Supplementary Note: Sequential substitutions in a minibinder against the activator of photopigment and puc expression

The target is the activator of photopigment and puc expression from Synechocystis.

Target sequence: MSLYRLIYSSQGIPNLQPQDLKDILESSQRNNPANGITGLLCYSKPAFLQVLEGECEQVNETYHRIVQDERHHSPQIIECMPIRRRNFEVWSMQAITVNDLSTEQVKTLVLKYSGFTTLRPSAMDPEQCLNFLLDIAKIYELSDNFFLDL

Starting binder sequence, the first template: MPSRYRRFFRKIERILRKIKRAAERFPNDPEALERLLGVLLIMFSKLAYLKGQTTDPDEIAEVIRLYAEADGVFNDIARRYRRVQQ

Co-folded model of the target and the binder:
């Protein structure tokens, strides 16, 4: 059995509410540990960008459930490949929003990788998507970045 | 022995107080309310991660308490956000 990484993007529905994001987060927290799935979900209205890590069959089954979720549409696989180790194990499938009101560090990363003030996965190649997700994960691992300058 | 997460728990409490005050200051600003909800989503994620990393029952109890408090704050701000959008 070998580990796989799957990266996909999708579009949230027009009236996606913050409660929908909370429900997605809590469902992932319940289901992903049992299936051996780790990863990170980023949302920048209206774009979703997500990475899944795990055993091939479980990653595939998880992606098929995601495709059927009515809170988003137009899912597109950006990358699916074998990996030697997990990169997002700390994140056990957690959600991060990177909306327009994010910190200057996050805004800089969105502009650096997507070329726009909002996350545009369609403007990014697979390496840019992975590096964006890795860089975002690092920002939110540091406890001091938790505040977002309230 | 004090928890290795004591500083983290204090920070969560401080951020929750800041969120409550900000929501009172900007009760009709949908962008401000949305930002506060985004901070709470990150807070839920960090609390859930810590819960999975510890077997210390005092740390688990503190995570559960803080998650419930954050959940209450989230629900209140989410209701305000929906009203402002109408």
């Amino acid at each position: 059995m070998s580990l796989y990484r799957l990266i996909y993007s999708s579009q949230g529905i027009p009236n996606l509410q913050p409660q929908d994001l909370k429900d997605i987060l809590e469902s992932s927290q319940r289901n992903n540990p049992a299936n051996g799935i780790t990863g990170l979900l980023c949302y920048s209205k209206p774009a979703f960008l997500q990475v899944l890590e795990g055993e091939c069959e479980q990653v595939n089954e998880t992606y098929h459930r995601i495709v059927q979720d009515e809170r988003h549409h137009s899912p597109q696989i950006i990358e699916c490949m074998p990996i030697r180790r997990r990169n997002f194990e700390v994140w056990s499938m957690q959600a991060i929003t990177v909306n327009d009101l994010s910190t200057e560090q996050v805004k800089t990363l969105v502009l650096k990788y997507s070329g726009f003030t909002t996350l545009r996965p369609s403007a990014m190649d697979p390496e840019q998507c992975l590096n964006f997700l890795l860089d975002i994960a690092k920002i939110y691992e540091l406890s001091d970045n938790f505040f977002l300058d309230l | 022995m004090p928890s290795r997460y004591r500083r983290f728990f204090r920070k969560i409490e401080r951020i929750l107080r800041k969120i409550k005050r900000a929501a009172e200051r900007f009760p009709n600003d949908p962008e401000a309310l949305e930002r506060l909800l985004g901070v709470l989503l990150i807070m839920f994620s960090k609390l859930a991660y810590l819960k999975g990393q510890t077997t210390d029952p005092d740390e688990i109890a503190e995570v559960i308490r803080l998650y419930a408090e954050a959940d209450g704050v989230f629900n209140d701000i989410a209701r305000r956000y929906r009203r402002v959008q109408q």

Every structure and every effect reported here is computed, not measured: the effects rest on how a structure prediction model rates each interface.

The first variant carries glutamate in place of Tyr49 and arginine in place of Ala68. Tyr49, on the binder's helix 2, lies against the target's Val90; Ala68, on helix 3, has no lasting contact with the target. For this pair, the model expects binding to hold, and the template is kept. Glu49 rests against the target's Trp91 instead, while Arg68 finds no partner. Elsewhere, binder Glu34 loses its salt bridge with target Lys45, and Ile42 loses Phe146. The contacts do not fully explain why these losses leave the prediction unmoved.

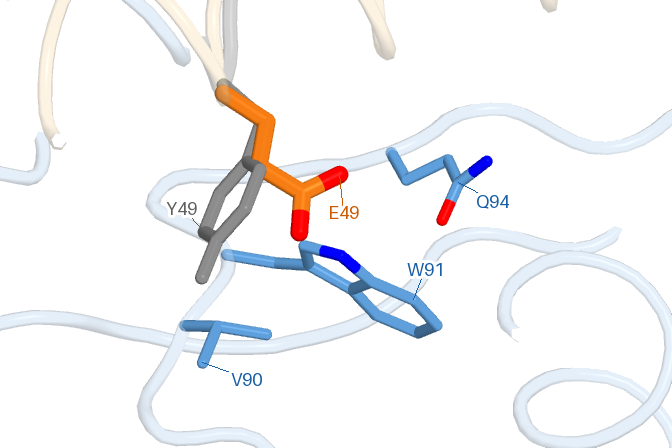
Glutamate in place of Tyr49 with target residues Val90, Trp91 and Gln94; the old side chain is gray, the new one orange and the target blue. Here and below, any dashes link polar atoms that lie close in one sampled model; only those that persist from model to model count as bonds in the text.

The next variant has threonine in place of Ile15 and asparagine in place of Tyr49. Ile15, on helix 1, packs against the target's Phe146 and Phe147; Tyr49 again starts against Val90. With both substitutions, the binder is predicted to bind the target more readily, and this variant becomes the template. Thr15 keeps only a slight contact with target Leu148. Asn49 hydrogen-bonds to the Ser92 side chain and to the backbone of Val90 and Ser92, and lies against Trp91. A small polar side chain probably suits this exposed backbone, although the two substitutions are not separated.

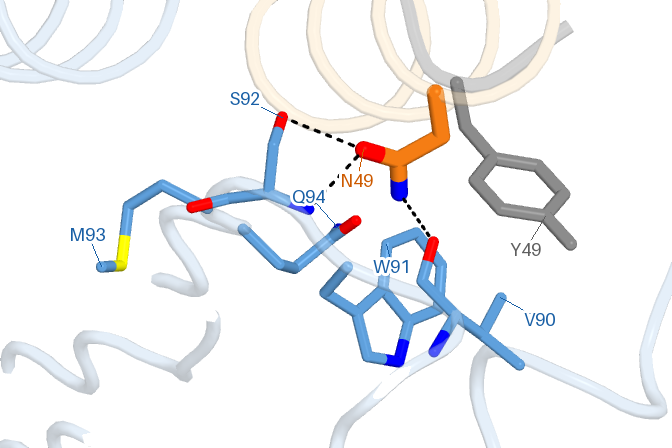
Asparagine in place of Tyr49, with target residues Val90, Trp91, Ser92, Met93 and Gln94.

Methionine in place of Gln53 and glutamine in place of Phe74 come next. Gln53, on helix 2, makes slight contact with target Val90; Phe74, on helix 3, covers the target's Pro18, Gln19 and Lys22. The variant's affinity for the target is estimated to be lower than that of the template, which is retained. Met53 gains Trp91, but Gln74 keeps only Lys22. Losing an aromatic surface beside Pro18 is a likely cost, though binder Arg35 and Asn49 also lose hydrogen bonds to the target backbone.

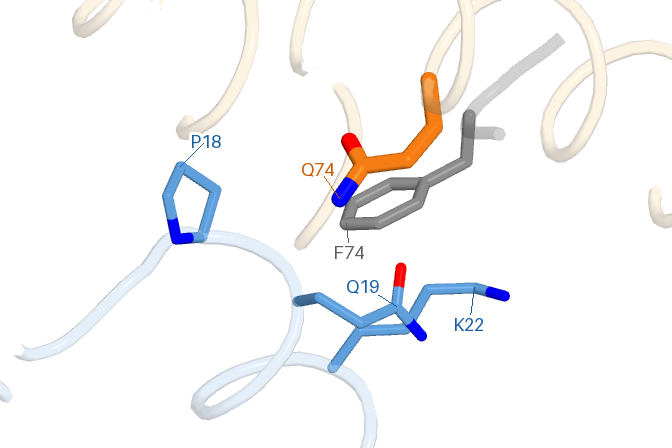
Glutamine in place of Phe74, with target residues Pro18, Gln19 and Lys22.

Four substitutions follow: methionine in place of Leu36, tryptophan in place of Met43, methionine in place of Asn49, and methionine in place of Phe74. In the template, Leu36 packs against target Leu150, Met43 has no lasting contact, and Asn49 and Phe74 hold the contacts already described. For this combination, the model expects binding to fall sharply; the template stands. Met36 loses the target, Trp43 only grazes Asp144, Met49 only grazes Gln94, and Met74 keeps Pro18 and Lys22. Methionine's side chain cannot replace the hydrogen bonds of Asn49, which may account for part of the drop.

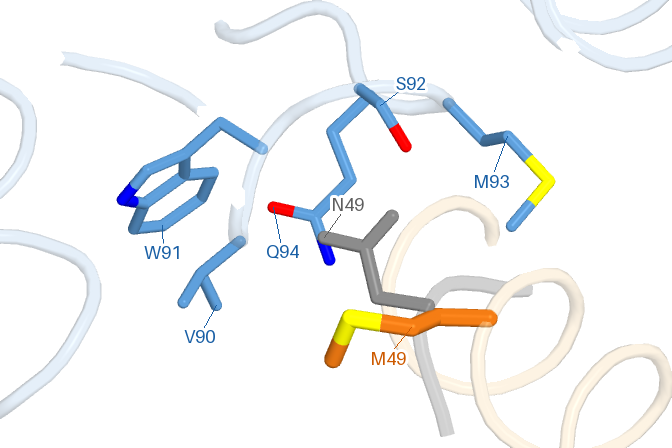
Methionine in place of Asn49, with target residues Val90, Trp91, Ser92, Met93 and Gln94.

A further variant has asparagine in place of Gly38 and arginine in place of Lys46, both on helix 2. Gly38 touches target Thr97 lightly; Lys46 lies against Trp91 and hydrogen-bonds to the backbone of Tyr140. The binder is predicted to bind the target as before, and the template does not change. Asn38 makes fuller contact with Thr97, and Arg46 keeps both earlier contacts while adding Phe146. Arginine preserves the positive charge, which fits the unchanged prediction.

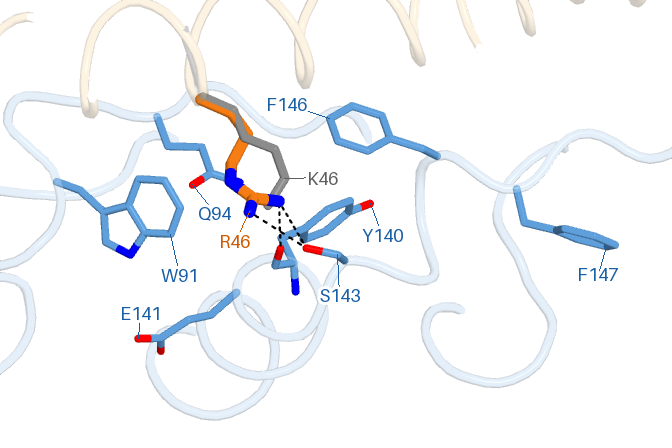
Arginine in place of Lys46, with target residues Trp91, Gln94, Tyr140, Glu141, Ser143, Phe146 and Phe147.

The following variant combines lysine in place of Arg7, valine in place of Arg35, asparagine in place of Ile42, and alanine in place of Gln85. Arg7 and Gln85 have slight contacts with target Asp144 and Gln17. Arg35 lies against Leu101 and Leu150 and hydrogen-bonds to the Leu101 backbone; Ile42 packs against Tyr140 and Phe146. The variant's affinity is estimated to be close to that of the template, which is kept. Lys7 and Ala85 lose their slight contacts. Val35 keeps both leucines without the hydrogen bond, and Asn42 trades Phe146 for a hydrogen bond to Gln94. Retained nonpolar contact at position 35 may offset the lost polar one.

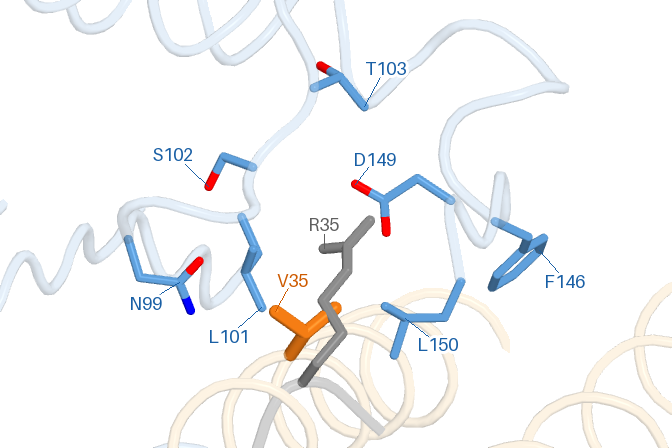
Valine in place of Arg35, with target residues Asn99, Leu101, Ser102, Thr103, Phe146, Asp149 and Leu150.

Next come tyrosine in place of Lys11, arginine in place of Lys18, isoleucine in place of Phe44, and valine in place of Ser45. Lys11 lies against target Asp144, Lys18 grazes Leu148, Phe44 covers Lys22, and Ser45 touches Gln94 and hydrogen-bonds to the Ala95 backbone. For this set, the model expects binding to fall, so the template remains. Tyr11 adds Asn145, Arg18 gains contact and a backbone hydrogen bond at Leu148, and Ile44 stays on Lys22. Val45 moves to Leu25; its nonpolar side chain cannot make serine's hydrogen bond, a plausible contributor.

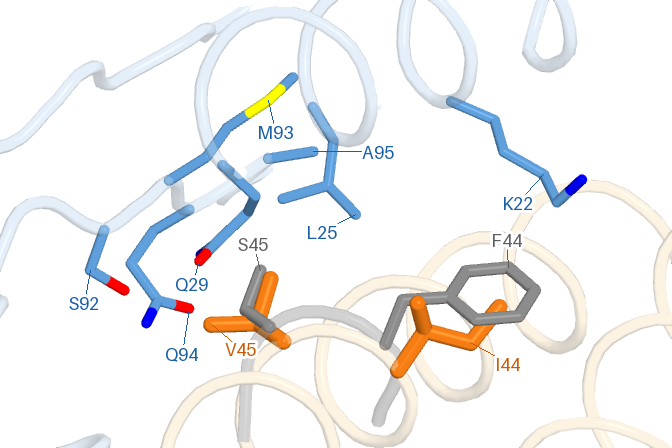
Valine in place of Ser45 and isoleucine in place of Phe44, with target residues Lys22, Leu25, Gln29, Ser92, Met93, Gln94 and Ala95.

Another variant places lysine in place of both Arg35 and Leu37 on helix 2. Arg35 has the Leu101 and Leu150 contacts given above, and Leu37 packs against the target's Pro18. With both lysines, the binder is predicted to bind the target much less readily; the template is unchanged. The model does not place either lysine with confidence, so their contacts cannot be read. A charged side chain is probably a poor substitute for leucine beside Pro18, but the share of each substitution is unknown.

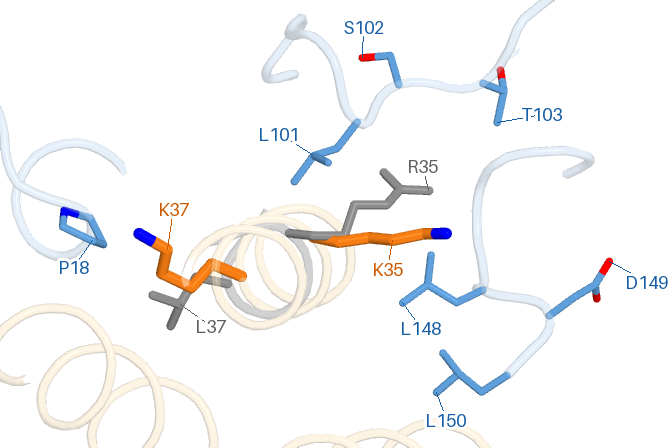
Lysine in place of Arg35 and Leu37, with target residues Pro18, Leu101, Ser102, Thr103, Leu148, Asp149 and Leu150.

Arginine in place of Lys46 returns, now with alanine in place of Asp71. Lys46 has its contacts with target Trp91 and Tyr140; Asp71, on helix 3, forms a salt bridge with target Lys22, although the like charge of Glu26 is close. The variant's affinity is estimated to be lower than that of the template, which is kept. Arg46 now holds only Phe146, and Ala71 only grazes Lys22. Loss of the salt bridge is a reasonable suspect, since the same arginine is tolerated alongside Asn38.

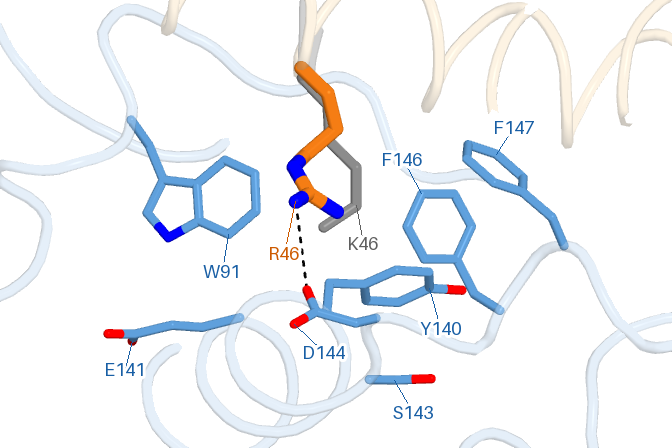
Arginine in place of Lys46, with target residues Trp91, Tyr140, Glu141, Ser143, Asp144, Phe146 and Phe147.

The next set is asparagine in place of Arg7, leucine in place of Lys18, valine in place of Leu41, and glutamine in place of Ser45. Arg7 and Lys18 graze target Asp144 and Leu148, Leu41 packs against Leu21 and Lys22, and Ser45 has its Gln94 and Ala95 contacts. For this combination, the model expects binding to fall, and the template stays. Asn7 loses the target, while Leu18 grazes Leu148 and Leu150. Gln45 hydrogen-bonds to the backbone of Met93 and Ala95, but Val41 has only slight contacts. The smaller side chain at position 41 may cost nonpolar contact.

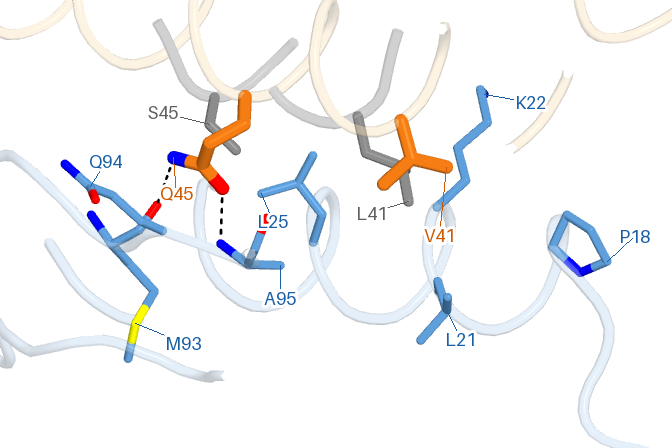
Glutamine in place of Ser45 and valine in place of Leu41, with target residues Pro18, Leu21, Lys22, Leu25, Met93, Gln94 and Ala95.

Four helix 2 substitutions follow: phenylalanine in place of Arg35, glutamate in place of Gly38, aspartate in place of Val39, and methionine in place of Leu41. Arg35, Gly38 and Leu41 have the target contacts described above; Val39 has none that lasts. The binder is predicted to bind the target less readily, and the template is retained. Phe35 reaches Leu101, Phe147 and Leu148, Glu38 meets Thr97, and Met41 adds Leu25. Asp39 lies against Phe147 and Leu148 and hydrogen-bonds to their backbone. Placing an acid against these nonpolar side chains may be unfavorable despite the added contacts.

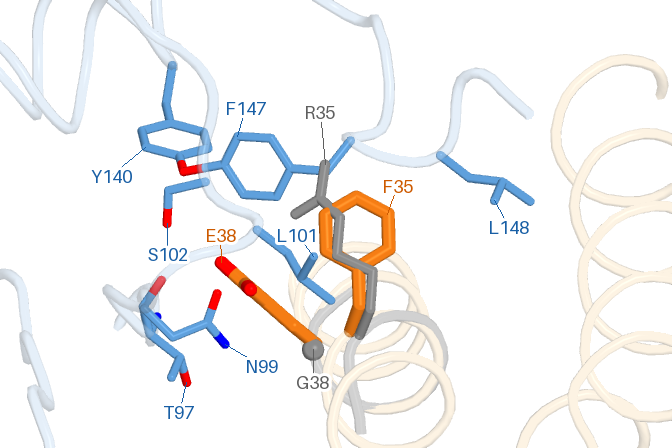
Phenylalanine in place of Arg35 and glutamate in place of Gly38, with target residues Thr97, Asn99, Leu101, Ser102, Tyr140, Phe147 and Leu148.

A variant with alanine in place of Arg35, threonine in place of Leu36, valine in place of Leu41, and methionine in place of Phe74 is considered next. These binder residues respectively contact the target's Leu101 and Leu150; Leu150; Leu21 and Lys22; and Pro18, Gln19 and Lys22. The variant's affinity is estimated to be far lower than that of the template, which remains. Ala35 keeps only Leu101, Thr36 only grazes it, Val41 keeps Leu21, and Met74 keeps Pro18 and Lys22. The shared loss of side-chain bulk is a likely cause, with no single substitution isolated.

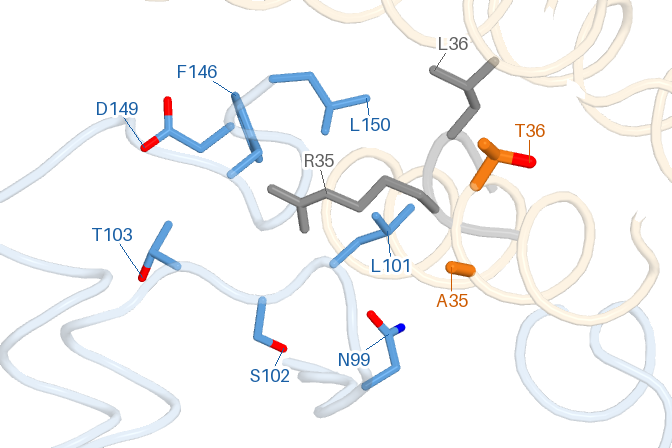
Alanine in place of Arg35 and threonine in place of Leu36, with target residues Asn99, Leu101, Ser102, Thr103, Phe146, Asp149 and Leu150.

Tyrosine in place of Glu34 and methionine in place of Gly38 are then introduced on helix 2. In the template, Glu34 has no lasting contact with the target and Gly38 only grazes Thr97. For this pair, the model expects binding to rise, and the variant becomes the new template. Tyr34 lies against Pro18 and Asp100, while Met38 covers Pro18, Leu21 and Thr97. Larger, less polar side chains probably suit the surface around Pro18, even though Arg35, Lys46 and Asn49 each lose a contact.

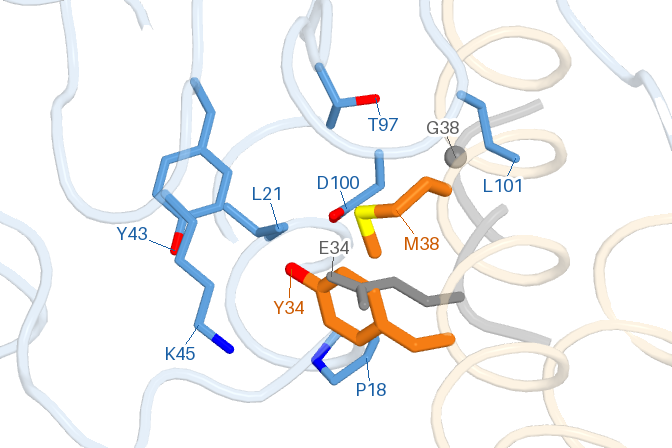
Methionine in place of Gly38 and tyrosine in place of Glu34, with target residues Pro18, Leu21, Tyr43, Lys45, Thr97, Asp100 and Leu101.

On helix 3, aspartate in place of Asn75 and lysine in place of Arg82 are tested together. Asn75 grazes target Gln19, and Arg82 grazes Gln17. The binder is predicted to bind the target as before, leaving the template in place. Both new side chains keep the same slight contacts, though binder Phe8 loses Phe146. With so little contact at either position, there is probably little to gain or lose.

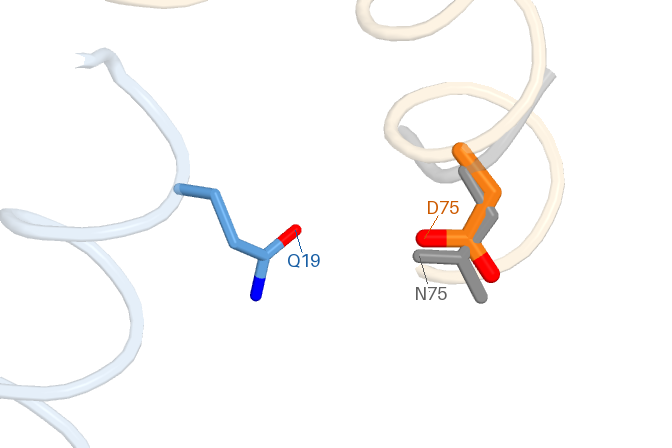
Aspartate in place of Asn75, with target residue Gln19.

Alanine in place of Val39 and lysine in place of Ile42 form the next variant. In the current template, Val39 packs against target Leu101 and Leu148, and Ile42 against Tyr140, Phe146 and Phe147. The variant's affinity is estimated to be lower than that of the template, which is kept. Ala39 only grazes Phe146. Lys42 retains Tyr140 and Phe146, gaining a hydrogen bond to Ser143 and a salt bridge with Asp149. These polar gains apparently do not repay the lost nonpolar contact.

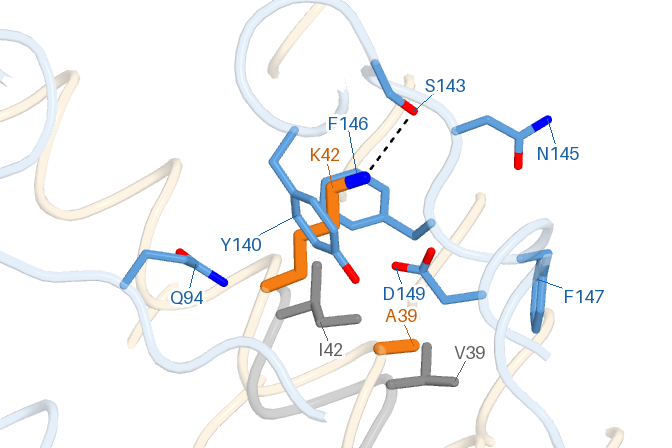
Lysine in place of Ile42 and alanine in place of Val39, with target residues Gln94, Tyr140, Ser143, Asn145, Phe146, Phe147 and Asp149.

The following variant has serine in place of Pro2, methionine in place of Ile42, leucine in place of Phe44, and phenylalanine in place of Ala78. Pro2, in a loop, and Ala78, on helix 3, have no lasting target contact; Ile42 has the contacts just given, and Phe44 covers Lys22. For this combination, the model expects binding to rise, and the variant becomes the template. Ser2 remains without contact and Leu44 stays on Lys22. Met42 reaches Ile96, Thr97 and Tyr140, and its backbone hydrogen-bonds to Gln94. Phe78 covers Gln17, Pro18 and Gln19, a new aromatic contact that plausibly helps, though its share is not isolated.

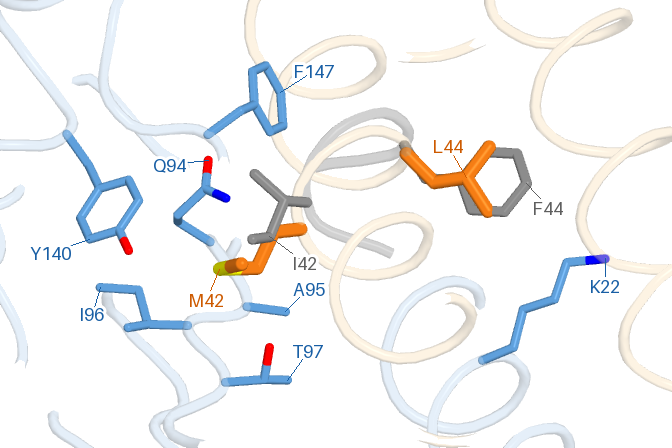
Methionine in place of Ile42 and leucine in place of Phe44, with target residues Lys22, Gln94, Ala95, Ile96, Thr97, Tyr140 and Phe147.

Tyrosine in place of both Met38 and Lys46 follows. Met38 lies against target Pro18, Leu21 and Thr97, and its backbone hydrogen-bonds to Thr97; Lys46 touches Phe146 and hydrogen-bonds to the Tyr140 backbone. The binder is predicted to bind the target less readily, so the template stands. Tyr38 adds Tyr43 but loses the backbone hydrogen bond, and Tyr46 meets Gln94 and Phe146 without the bond to Tyr140. Binder Phe78 and Tyr81 also lose Pro18. The lost hydrogen bonds may outweigh the added aromatic contact.

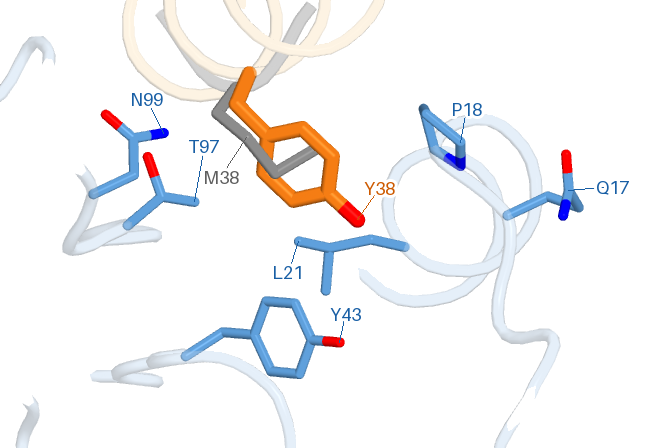
Tyrosine in place of Met38, with target residues Gln17, Pro18, Leu21, Tyr43, Thr97 and Asn99.

Another variant carries arginine in place of Lys11 and phenylalanine in place of Ala48. Lys11, on helix 1, lies against target Phe147, and Ala48, on helix 2, against Gln29. The variant's affinity is estimated to be close to that of the template, which is unchanged. Arg11 turns to Asp144, an oppositely charged partner, while Phe48 stays on Gln29. Binder Tyr67 gains a hydrogen bond to Gln29, but Met38 and Met42 lose their backbone hydrogen bonds, so gains and losses may roughly balance.

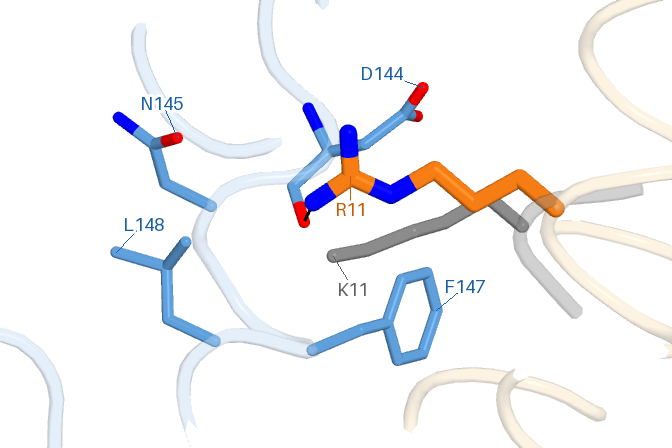
Arginine in place of Lys11, with target residues Asp144, Asn145, Phe147 and Leu148.

The best design overall is the template that gained Ser2, Met42, Leu44 and Phe78, built on the earlier Thr15, Asn49, Tyr34 and Met38. It is predicted to bind far better than the starting design, with a confidently modelled interface.

Final binder sequence: MSSRYRRFFRKIERTLRKIKRAAERFPNDPEALYRLLMVLLMMLSKLANLKGQTTDPDEIAEVIRLYAEADGVFNDIFRRYRRVQQ

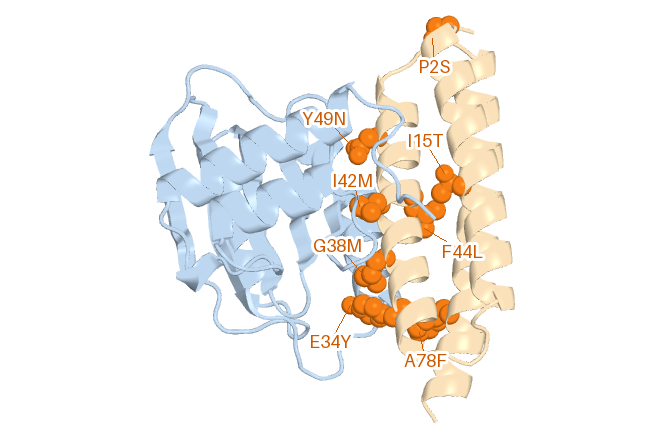
The whole final complex, with the target pale blue, the binder pale orange, and the side chains that differ from the starting design as orange spheres.

Taken together, the predictions favor a binder whose helix 2 carries most of the interface, supported by helix 3. Around the target's Pro18, Leu21 and Lys22, they favor nonpolar or aromatic side chains: Tyr34, Leu37, Met38, Leu41, Phe74 and Phe78. Replacements at positions 41 and 74 appear only in weaker variants, but always with other changes. At position 38, asparagine is tolerated, whereas glutamate and tyrosine occur in weaker combinations.

Near the target's Leu101, Phe147, Leu148 and Leu150, the predictions favor keeping Leu36 and Val39 nonpolar. Position 35 tolerates valine in one combination, while alanine, lysine and phenylalanine accompany losses. Position 42 accepts methionine, and asparagine in one background; lysine there coincides with a loss despite its new salt bridge.

Along the target's Val90 to Ala95 strand and loop, small polar side chains look best: Ser45 and Asn49, both able to hydrogen-bond to the backbone. Lys46 similarly serves the Tyr140 backbone, and Asp71 pairs with Lys22. The predictions advise against giving up these polar partners for nonpolar side chains, or placing charge against the nonpolar patches. Positions 75 and 82 offer little leverage. Because most substitutions are tested together, these preferences remain provisional until single changes, and ultimately experiments, separate them.